Interviewer: The target is a toxin from Sphingomonadaceae: MPKIRLTVAARQDLIAIQDHGLEYFGLEAVRVHMQGFERIFALLRTHPAAGEARPDYGDGIRAFSHRPHRVLYHVGEQTILILRILHSAMDAPSALGRRP

The starting binder is a nanobody, numbered sequentially: QVQLVESGGGLVQPGGSLRLSCAASGFLLDGDVINWVRQPPGKGLEWVSGILWRGFFTTYADSVEGRFTIIRDNDKKMVYLQMTSLKTEDTAVYYCAKDEYDYDGDLSGIAFSVSEGQGTQVTVSS

A model of the two together, with the target as the first chain:
Amino acid sequence: MPKIRLTVAARQDLIAIQDHGLEYFGLEAVRVHMQGFERIFALLRTHPAAGEARPDYGDGIRAFSHRPHRVLYHVGEQTILILRILHSAMDAPSALGRRP
Amino acid sequence: QVQLVESGGGLVQPGGSLRLSCAASGFLLDGDVINWVRQPPGKGLEWVSGILWRGFFTTYADSVEGRFTIIRDNDKKMVYLQMTSLKTEDTAVYYCAKDEYDYDGDLSGIAFSVSEGQGTQVTVSS
Repeated sequence: MPKIRLTVAARQDLIAIQDHGLEYFGLEAVRVHMQGFERIFALLRTHPAAGEARPDYGDGIRAFSHRPHRVLYHVGEQTILILRILHSAMDAPSALGRRP
Repeated sequence: QVQLVESGGGLVQPGGSLRLSCAASGFLLDGDVINWVRQPPGKGLEWVSGILWRGFFTTYADSVEGRFTIIRDNDKKMVYLQMTSLKTEDTAVYYCAKDEYDYDGDLSGIAFSVSEGQGTQVTVSS
């Protein structure tokens, strides 16, 4: 089974999501939302292709929805790399450093 | 196992430019991310920038976005940090490090990797 690895940026995204959620929605809502991310990561270990292919974001990049956020990830040979976890309103190519 | 060695630090004036180099020995995989982190005097480590070894992914801390550019050369096994518009608060020892956070079912311990090298000193002073 492939490893799930998070980039520094994705970890910072999760911290920001937790902090915002605690400030505006409370601990229970944050707990449920974070458990949703953990279930998605477990799903991706067994089904790397579960997210939507987004070749417009780059080769091997896929997106999996966890509203209001999207998990952007890259499927490698032995690693599923979680690149960013973005609010659905954010521009994914800009957040991934892609040139137009 | 990969080893990363930083170089290119020095003394520059505010507003100046400097390019840091990170030389990799060993093998880097398609999913590997190389990061620049820095340690200002008397402070802890601060993440600066990251780049995917193969593919299109770069990211920057807010404090350096627009001023710093991370660049890779896969053939030479090099990662660079091009720094421009340098400020005194950019003074730090700079390290490059491979990202090694493997998720194992618990998000409570989110942290970035610590550098293994000696680093390279950047001093921005009048």

Every structure and outcome here is predicted, and none is measured.

The first design carries p.Phe112Leu, where the binder's phenylalanine rests against target Val8. How does it fare?

Designer: It is superior by the score and becomes the current lead. Leucine keeps the Val8 contact, so a ring seems unnecessary. Elsewhere, binder Thr59 gains a hydrogen bond to target Arg84 while two salt bridges disappear, leaving the cause uncertain.

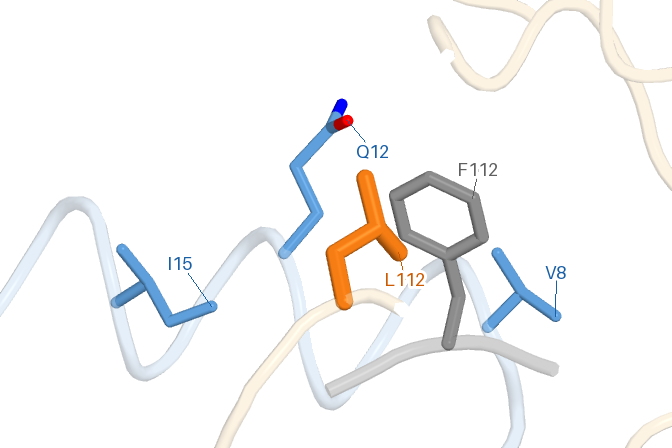
The p.Phe112Leu site, with the old side chain gray, the new one orange, and target Val8, Gln12 and Ile15 blue. Throughout, dashed lines are the polar contacts of just the one model drawn; the text counts only contacts that most of the models share.

Interviewer: What about p.Tyr101Gln with p.Gly105Tyr? Binder Tyr101 pairs backbones with target Leu6 and packs against Leu6 and Arg11; binder Gly105 grazes target Glu38.

Designer: That design is far inferior by the score and cannot be placed reliably on the target. Lost aromatic packing or added bulk at 105 could be responsible.

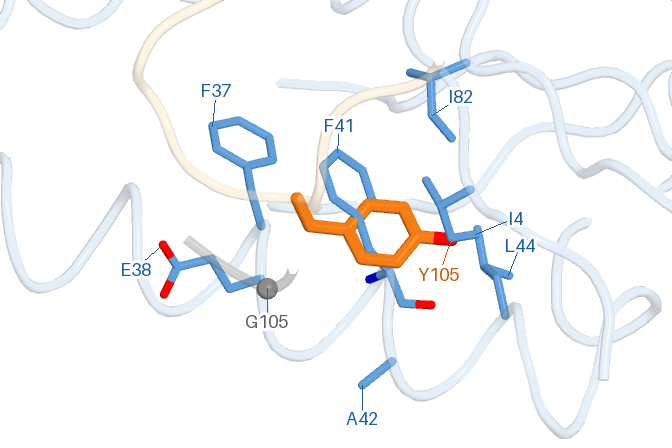
The p.Gly105Tyr mutation, overlaid on the earlier pose near target Phe37, Glu38 and Phe41.

Interviewer: And p.Asp30Ser with p.Phe57Lys? Binder Asp30 hardly reaches target His74, while binder Phe57 lies against target Ile61, Leu83 and Leu96.

Designer: By the score, it is far inferior, and no dependable pose emerges. A charged lysine probably suits that hydrophobic patch poorly, though neither mutation appears alone.

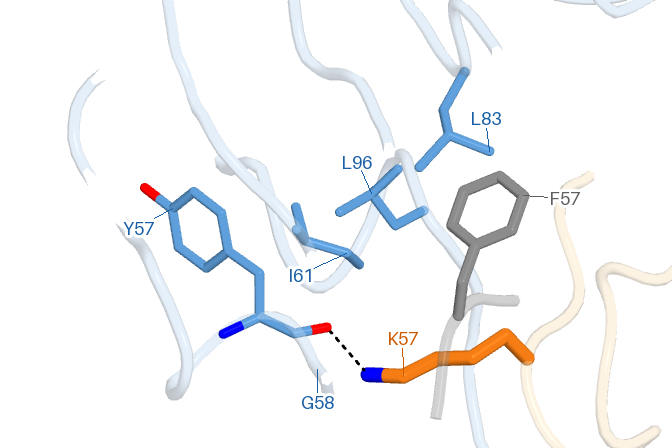
The p.Phe57Lys site with target Ile61, Leu83 and Leu96.

Interviewer: Binder Asp106 sits near target Glu38, another negative charge. What does p.Asp106Phe do?

Designer: It makes the design far inferior by the score. Phenylalanine only brushes Glu38, while binder Tyr101 stops packing against target Leu6, and binder Tyr103 against Glu38. Disturbing the loop may cost more than removing the repulsion saves.

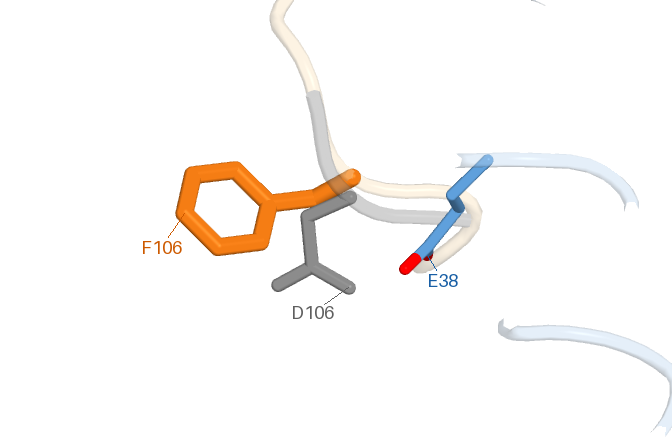
The p.Asp106Phe site beside target Glu38.

Interviewer: How about p.Ile110Tyr? The isoleucine contacts Arg11 and Ile15 on a target helix.

Designer: This one is inferior by the score. Tyrosine keeps target Arg11 but trades Ile15 for Leu14. The larger ring may fit that helical surface less well.

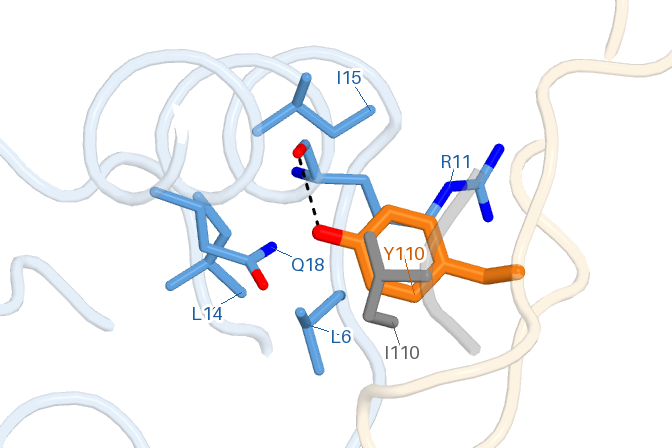
The p.Ile110Tyr site with target Arg11, Leu14 and Ile15.

Interviewer: Back at the aspartate near target Glu38, what follows from p.Asp106Glu?

Designer: The result is far inferior by the score. Glutamate keeps the charge and scarcely meets Glu38. The contacts don't explain the drop, but with phenylalanine also faring badly, the loop may need aspartate's short side chain.

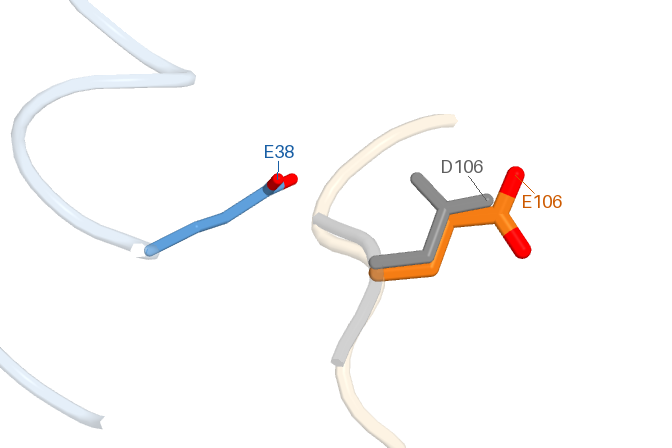
The p.Asp106Glu site beside target Glu38.

Interviewer: Binder Tyr103 pairs backbones with target strand residue Ile4 and packs against Ile4, Glu38 and Phe41. What about p.Tyr103Glu?

Designer: It is far inferior by the score, with no trustworthy pose. Putting an acid beside target Glu38 and two hydrophobic side chains plausibly replaces packing with repulsion.

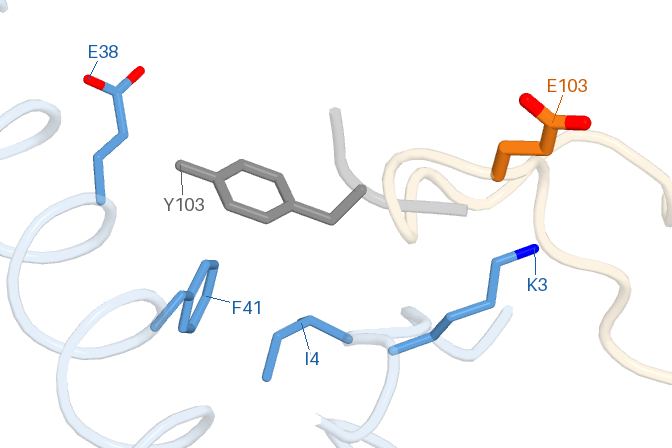
The p.Tyr103Glu mutation, overlaid on the earlier pose near target Ile4, Glu38 and Phe41.

Interviewer: And p.Asn35Leu, where the asparagine touches target Val8?

Designer: The score rates it inferior. Leucine still touches Val8, but binder Thr59 loses its hydrogen bond to target Arg84, and binder Tyr101 its packing with target Leu6. The bulkier side chain may shift how the nanobody sits.

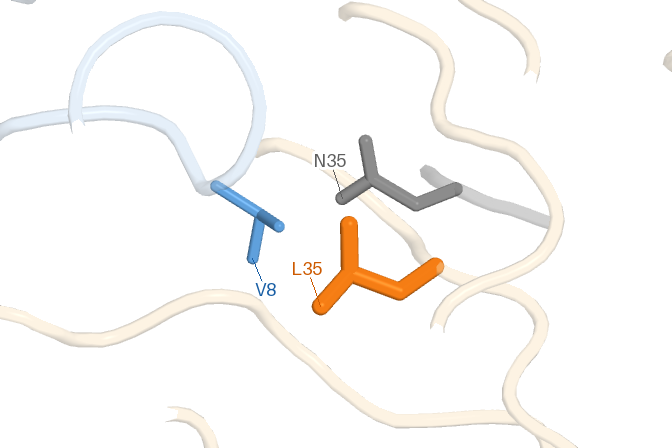
The p.Asn35Leu site beside target Val8.

Interviewer: What if p.Tyr103Ile replaces the ring that meets target Ile4, Glu38 and Phe41?

Designer: That design is far inferior by the score, and its placement is uncertain. Hydrophobicity alone seems insufficient; isoleucine lacks the ring's reach and flat face.

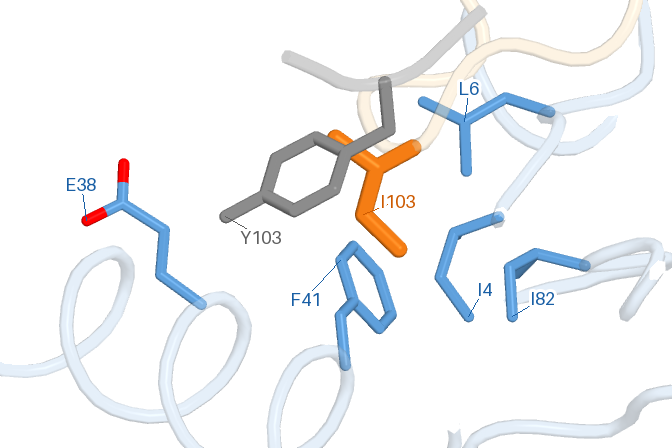
The p.Tyr103Ile mutation, overlaid on the earlier pose near target Ile4, Leu6 and Phe41.

Interviewer: And p.Tyr103Asn, at that same tyrosine between the target's strand and helix?

Designer: It too is far inferior by the score, without a reliable pose. Acidic, aliphatic and neutral polar replacements all fare badly, which suggests that tyrosine's shape matters.

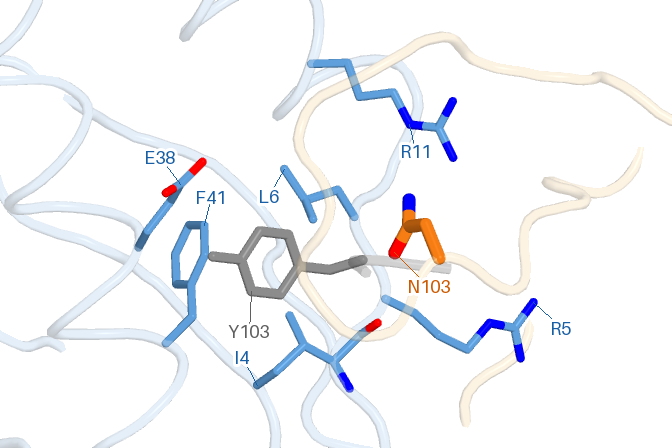
The p.Tyr103Asn site with target Ile4, Glu38 and Phe41.

Interviewer: What does p.Ile110Pro do where isoleucine leans on target Arg11 and Ile15?

Designer: It leaves the design inferior by the score. Proline only skims Arg11 and misses Ile15. It probably offers too little reach and may constrain the loop.

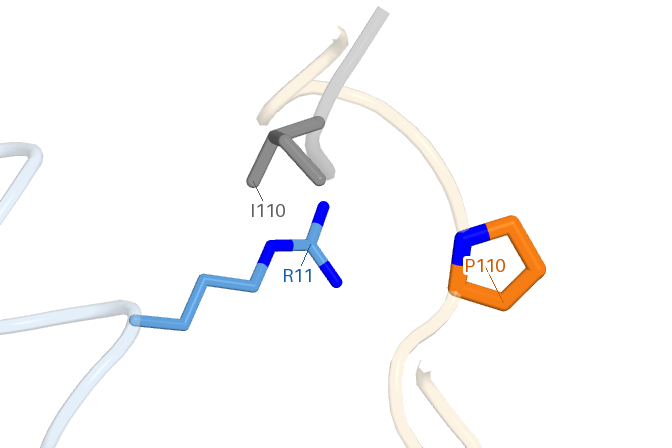
The p.Ile110Pro site beside target Arg11.

Interviewer: Consider p.Thr58Ile with p.Ala111Lys. Binder Thr58 hydrogen-bonds to the backbone of target Leu96, and binder Ala111 lightly touches target Arg11 and Ile15.

Designer: The pair is superior by the score, so both join Leu112 in the current lead. Ile58 merely grazes target Leu96 and Gly97, while the backbone of Lys111 hydrogen-bonds to target Arg11. That bond may help, but this design alone cannot apportion credit.

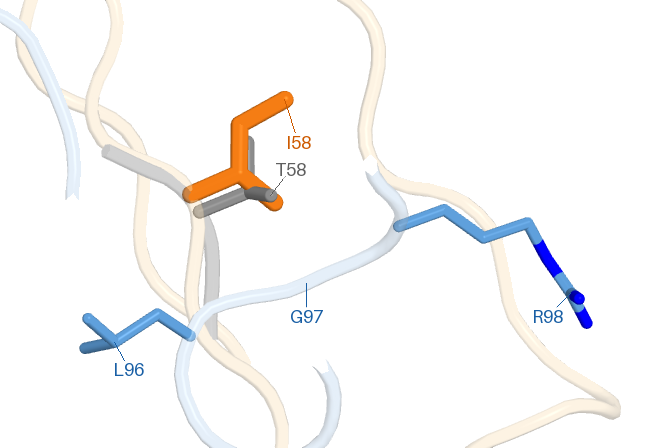
The p.Thr58Ile site with target Leu96, Gly97 and Arg98.

Interviewer: Then p.Ile58Thr reverts the residue grazing target Leu96 and Gly97. What happens?

Designer: The reversion is superior by the score and becomes the current lead. Threonine makes no persistent target contact, so contacts don't explain its advantage. The comparison does assign the previous gain to p.Ala111Lys, which stays.

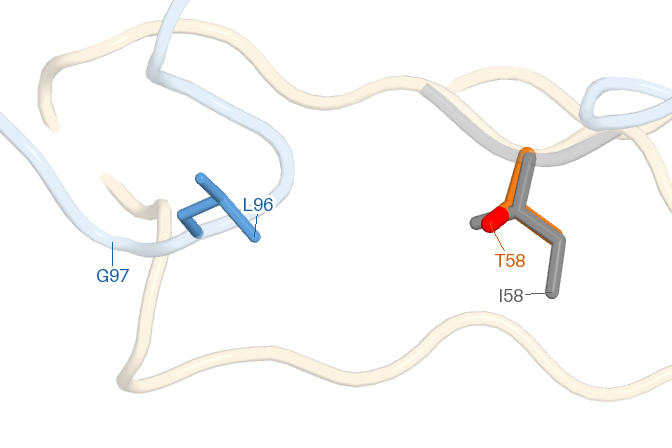
The p.Ile58Thr site with target Leu96 and Gly97.

Interviewer: Binder Asp102 packs against target Lys3 and forms salt bridges with Lys3 and Arg5. How does p.Asp102Leu compare?

Designer: By the score, it is far inferior. Leucine still touches Lys3 but forms neither salt bridge, and binder Asp99 loses its hydrogen bond to the backbone of target Val8. This basic stretch of strand appears to favor an acidic partner.

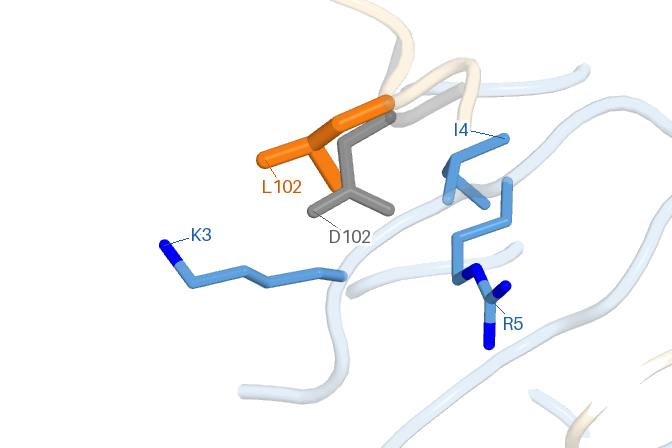
The p.Asp102Leu site with target Lys3, Ile4 and Arg5.

Interviewer: What about p.Gly31Glu? The glycine makes only glancing contact with target His74 and Leu81.

Designer: It is superior by the score, and the current lead takes it on. Glutamate hydrogen-bonds to target Thr79, and binder Leu112 gains packing with target Ile15. The side chain probably helps by reaching a polar partner beyond glycine's range.

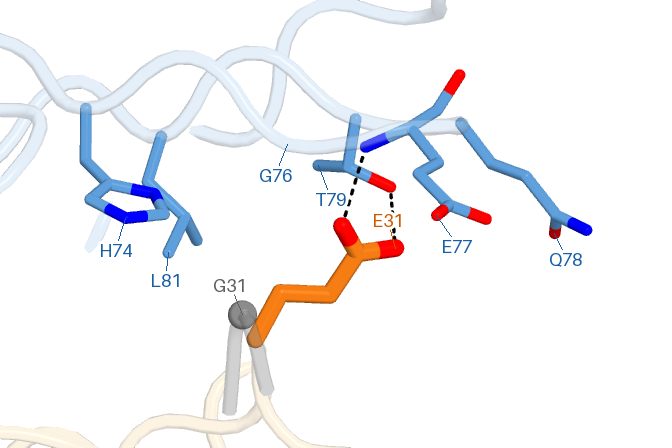
The p.Gly31Glu site with target His74, Thr79 and Leu81.

Interviewer: Binder Thr59 both packs against and hydrogen-bonds to target Arg84. What comes of p.Thr59Gln?

Designer: The design is far inferior by the score. Gln59 touches target Arg84 and Leu96 and pairs backbones with Leu96, but loses the Arg84 hydrogen bond. Binder Trp47 and Tyr60 also lose their Arg84 contacts, suggesting that compact threonine supports a wider network.

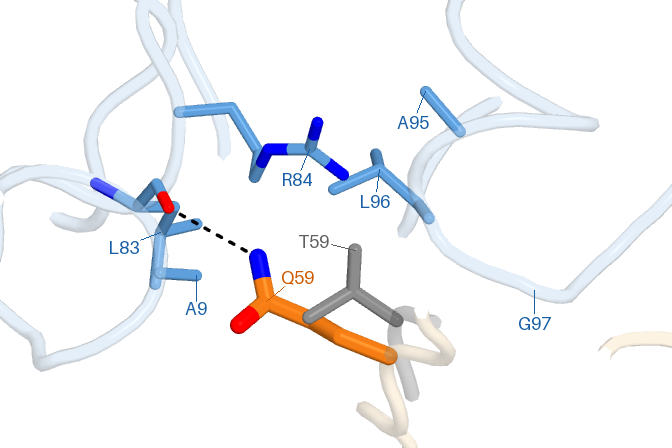
The p.Thr59Gln site with target Arg84 and Leu96.

Interviewer: And p.Thr58Val? In the current lead, that threonine just brushes target Arg98.

Designer: The two designs are about level by the score, so threonine stays. Valine packs against target Gly97, while binder Leu112 loses contact with target Arg11 and Ile15. These changes may offset each other.

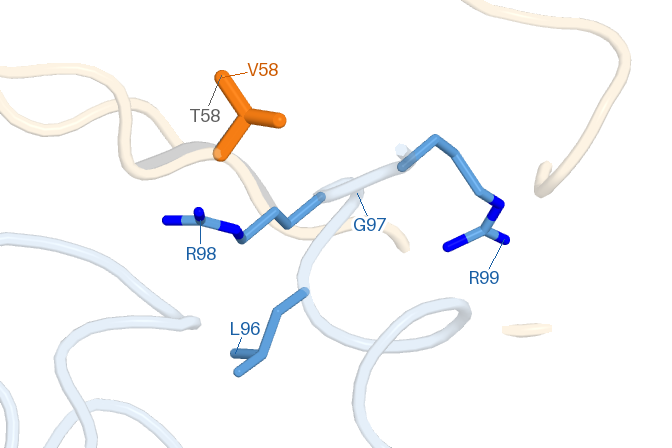
The p.Thr58Val site with target Gly97 and Arg98.

Interviewer: How about p.Val33Ile with p.Tyr101Pro? Binder Val33 meets target Leu81, and binder Tyr101 pairs backbones with target Leu6 while packing against Leu6 and Arg11.

Designer: Together they are far inferior by the score. Ile33 keeps the Leu81 contact, while Pro101 makes a backbone hydrogen bond to target Arg11 but loses Leu6. Proline lacks both an amide hydrogen and an aromatic ring, making it the likelier cause, although its effect is not isolated.

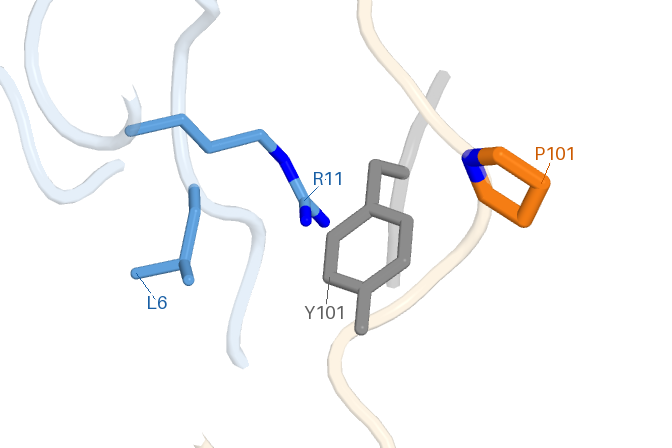
The p.Tyr101Pro site with target Leu6 and Arg11.

Interviewer: Which design ranks highest overall?

Designer: The one carrying p.Gly31Glu, p.Ala111Lys and p.Phe112Leu. It is far superior to the start by the score, and its interface is confidently predicted.

Its sequence is: QVQLVESGGGLVQPGGSLRLSCAASGFLLDEDVINWVRQPPGKGLEWVSGILWRGFFTTYADSVEGRFTIIRDNDKKMVYLQMTSLKTEDTAVYYCAKDEYDYDGDLSGIKLSVSEGQGTQVTVSS

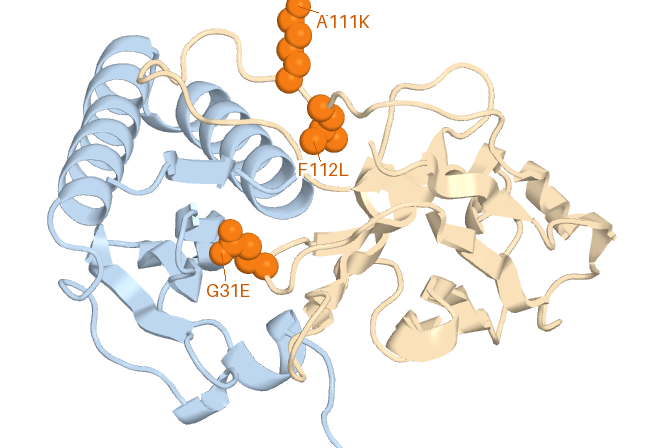
The whole final complex, with the target pale blue, the binder pale orange and side chains that differ from the start as orange spheres.

Interviewer: What does this target want from a binder?

Designer: The predictions favor a binder loop that pairs backbones with target Ile4 and Leu6. Along it, they favor tyrosine at 103 against target Phe41, aspartate at 102 facing target Lys3 and Arg5, and probably tyrosine at 101, which changes only alongside other mutations. Binder Asp99 and Leu107 also contact the target's helices, though no design varies them.

Against the target helix from Val8 to Ile15, the preferred binder residues are Asn35, Ile110, Lys111 and Leu112, which combine packing with a backbone hydrogen bond. Elsewhere, the predictions favor glutamate at 31 reaching target Thr79, threonine at 59 holding target Arg84 and, less certainly, phenylalanine at 57 on the hydrophobic patch around target Leu83.

They disfavor removing the ring at 103 or the charge at 102, lengthening 59 to glutamine, and placing leucine at 35 or tyrosine or proline at 110. They also favor keeping binder Asp106 despite its like-charged neighbor, since both replacements are far inferior by the score.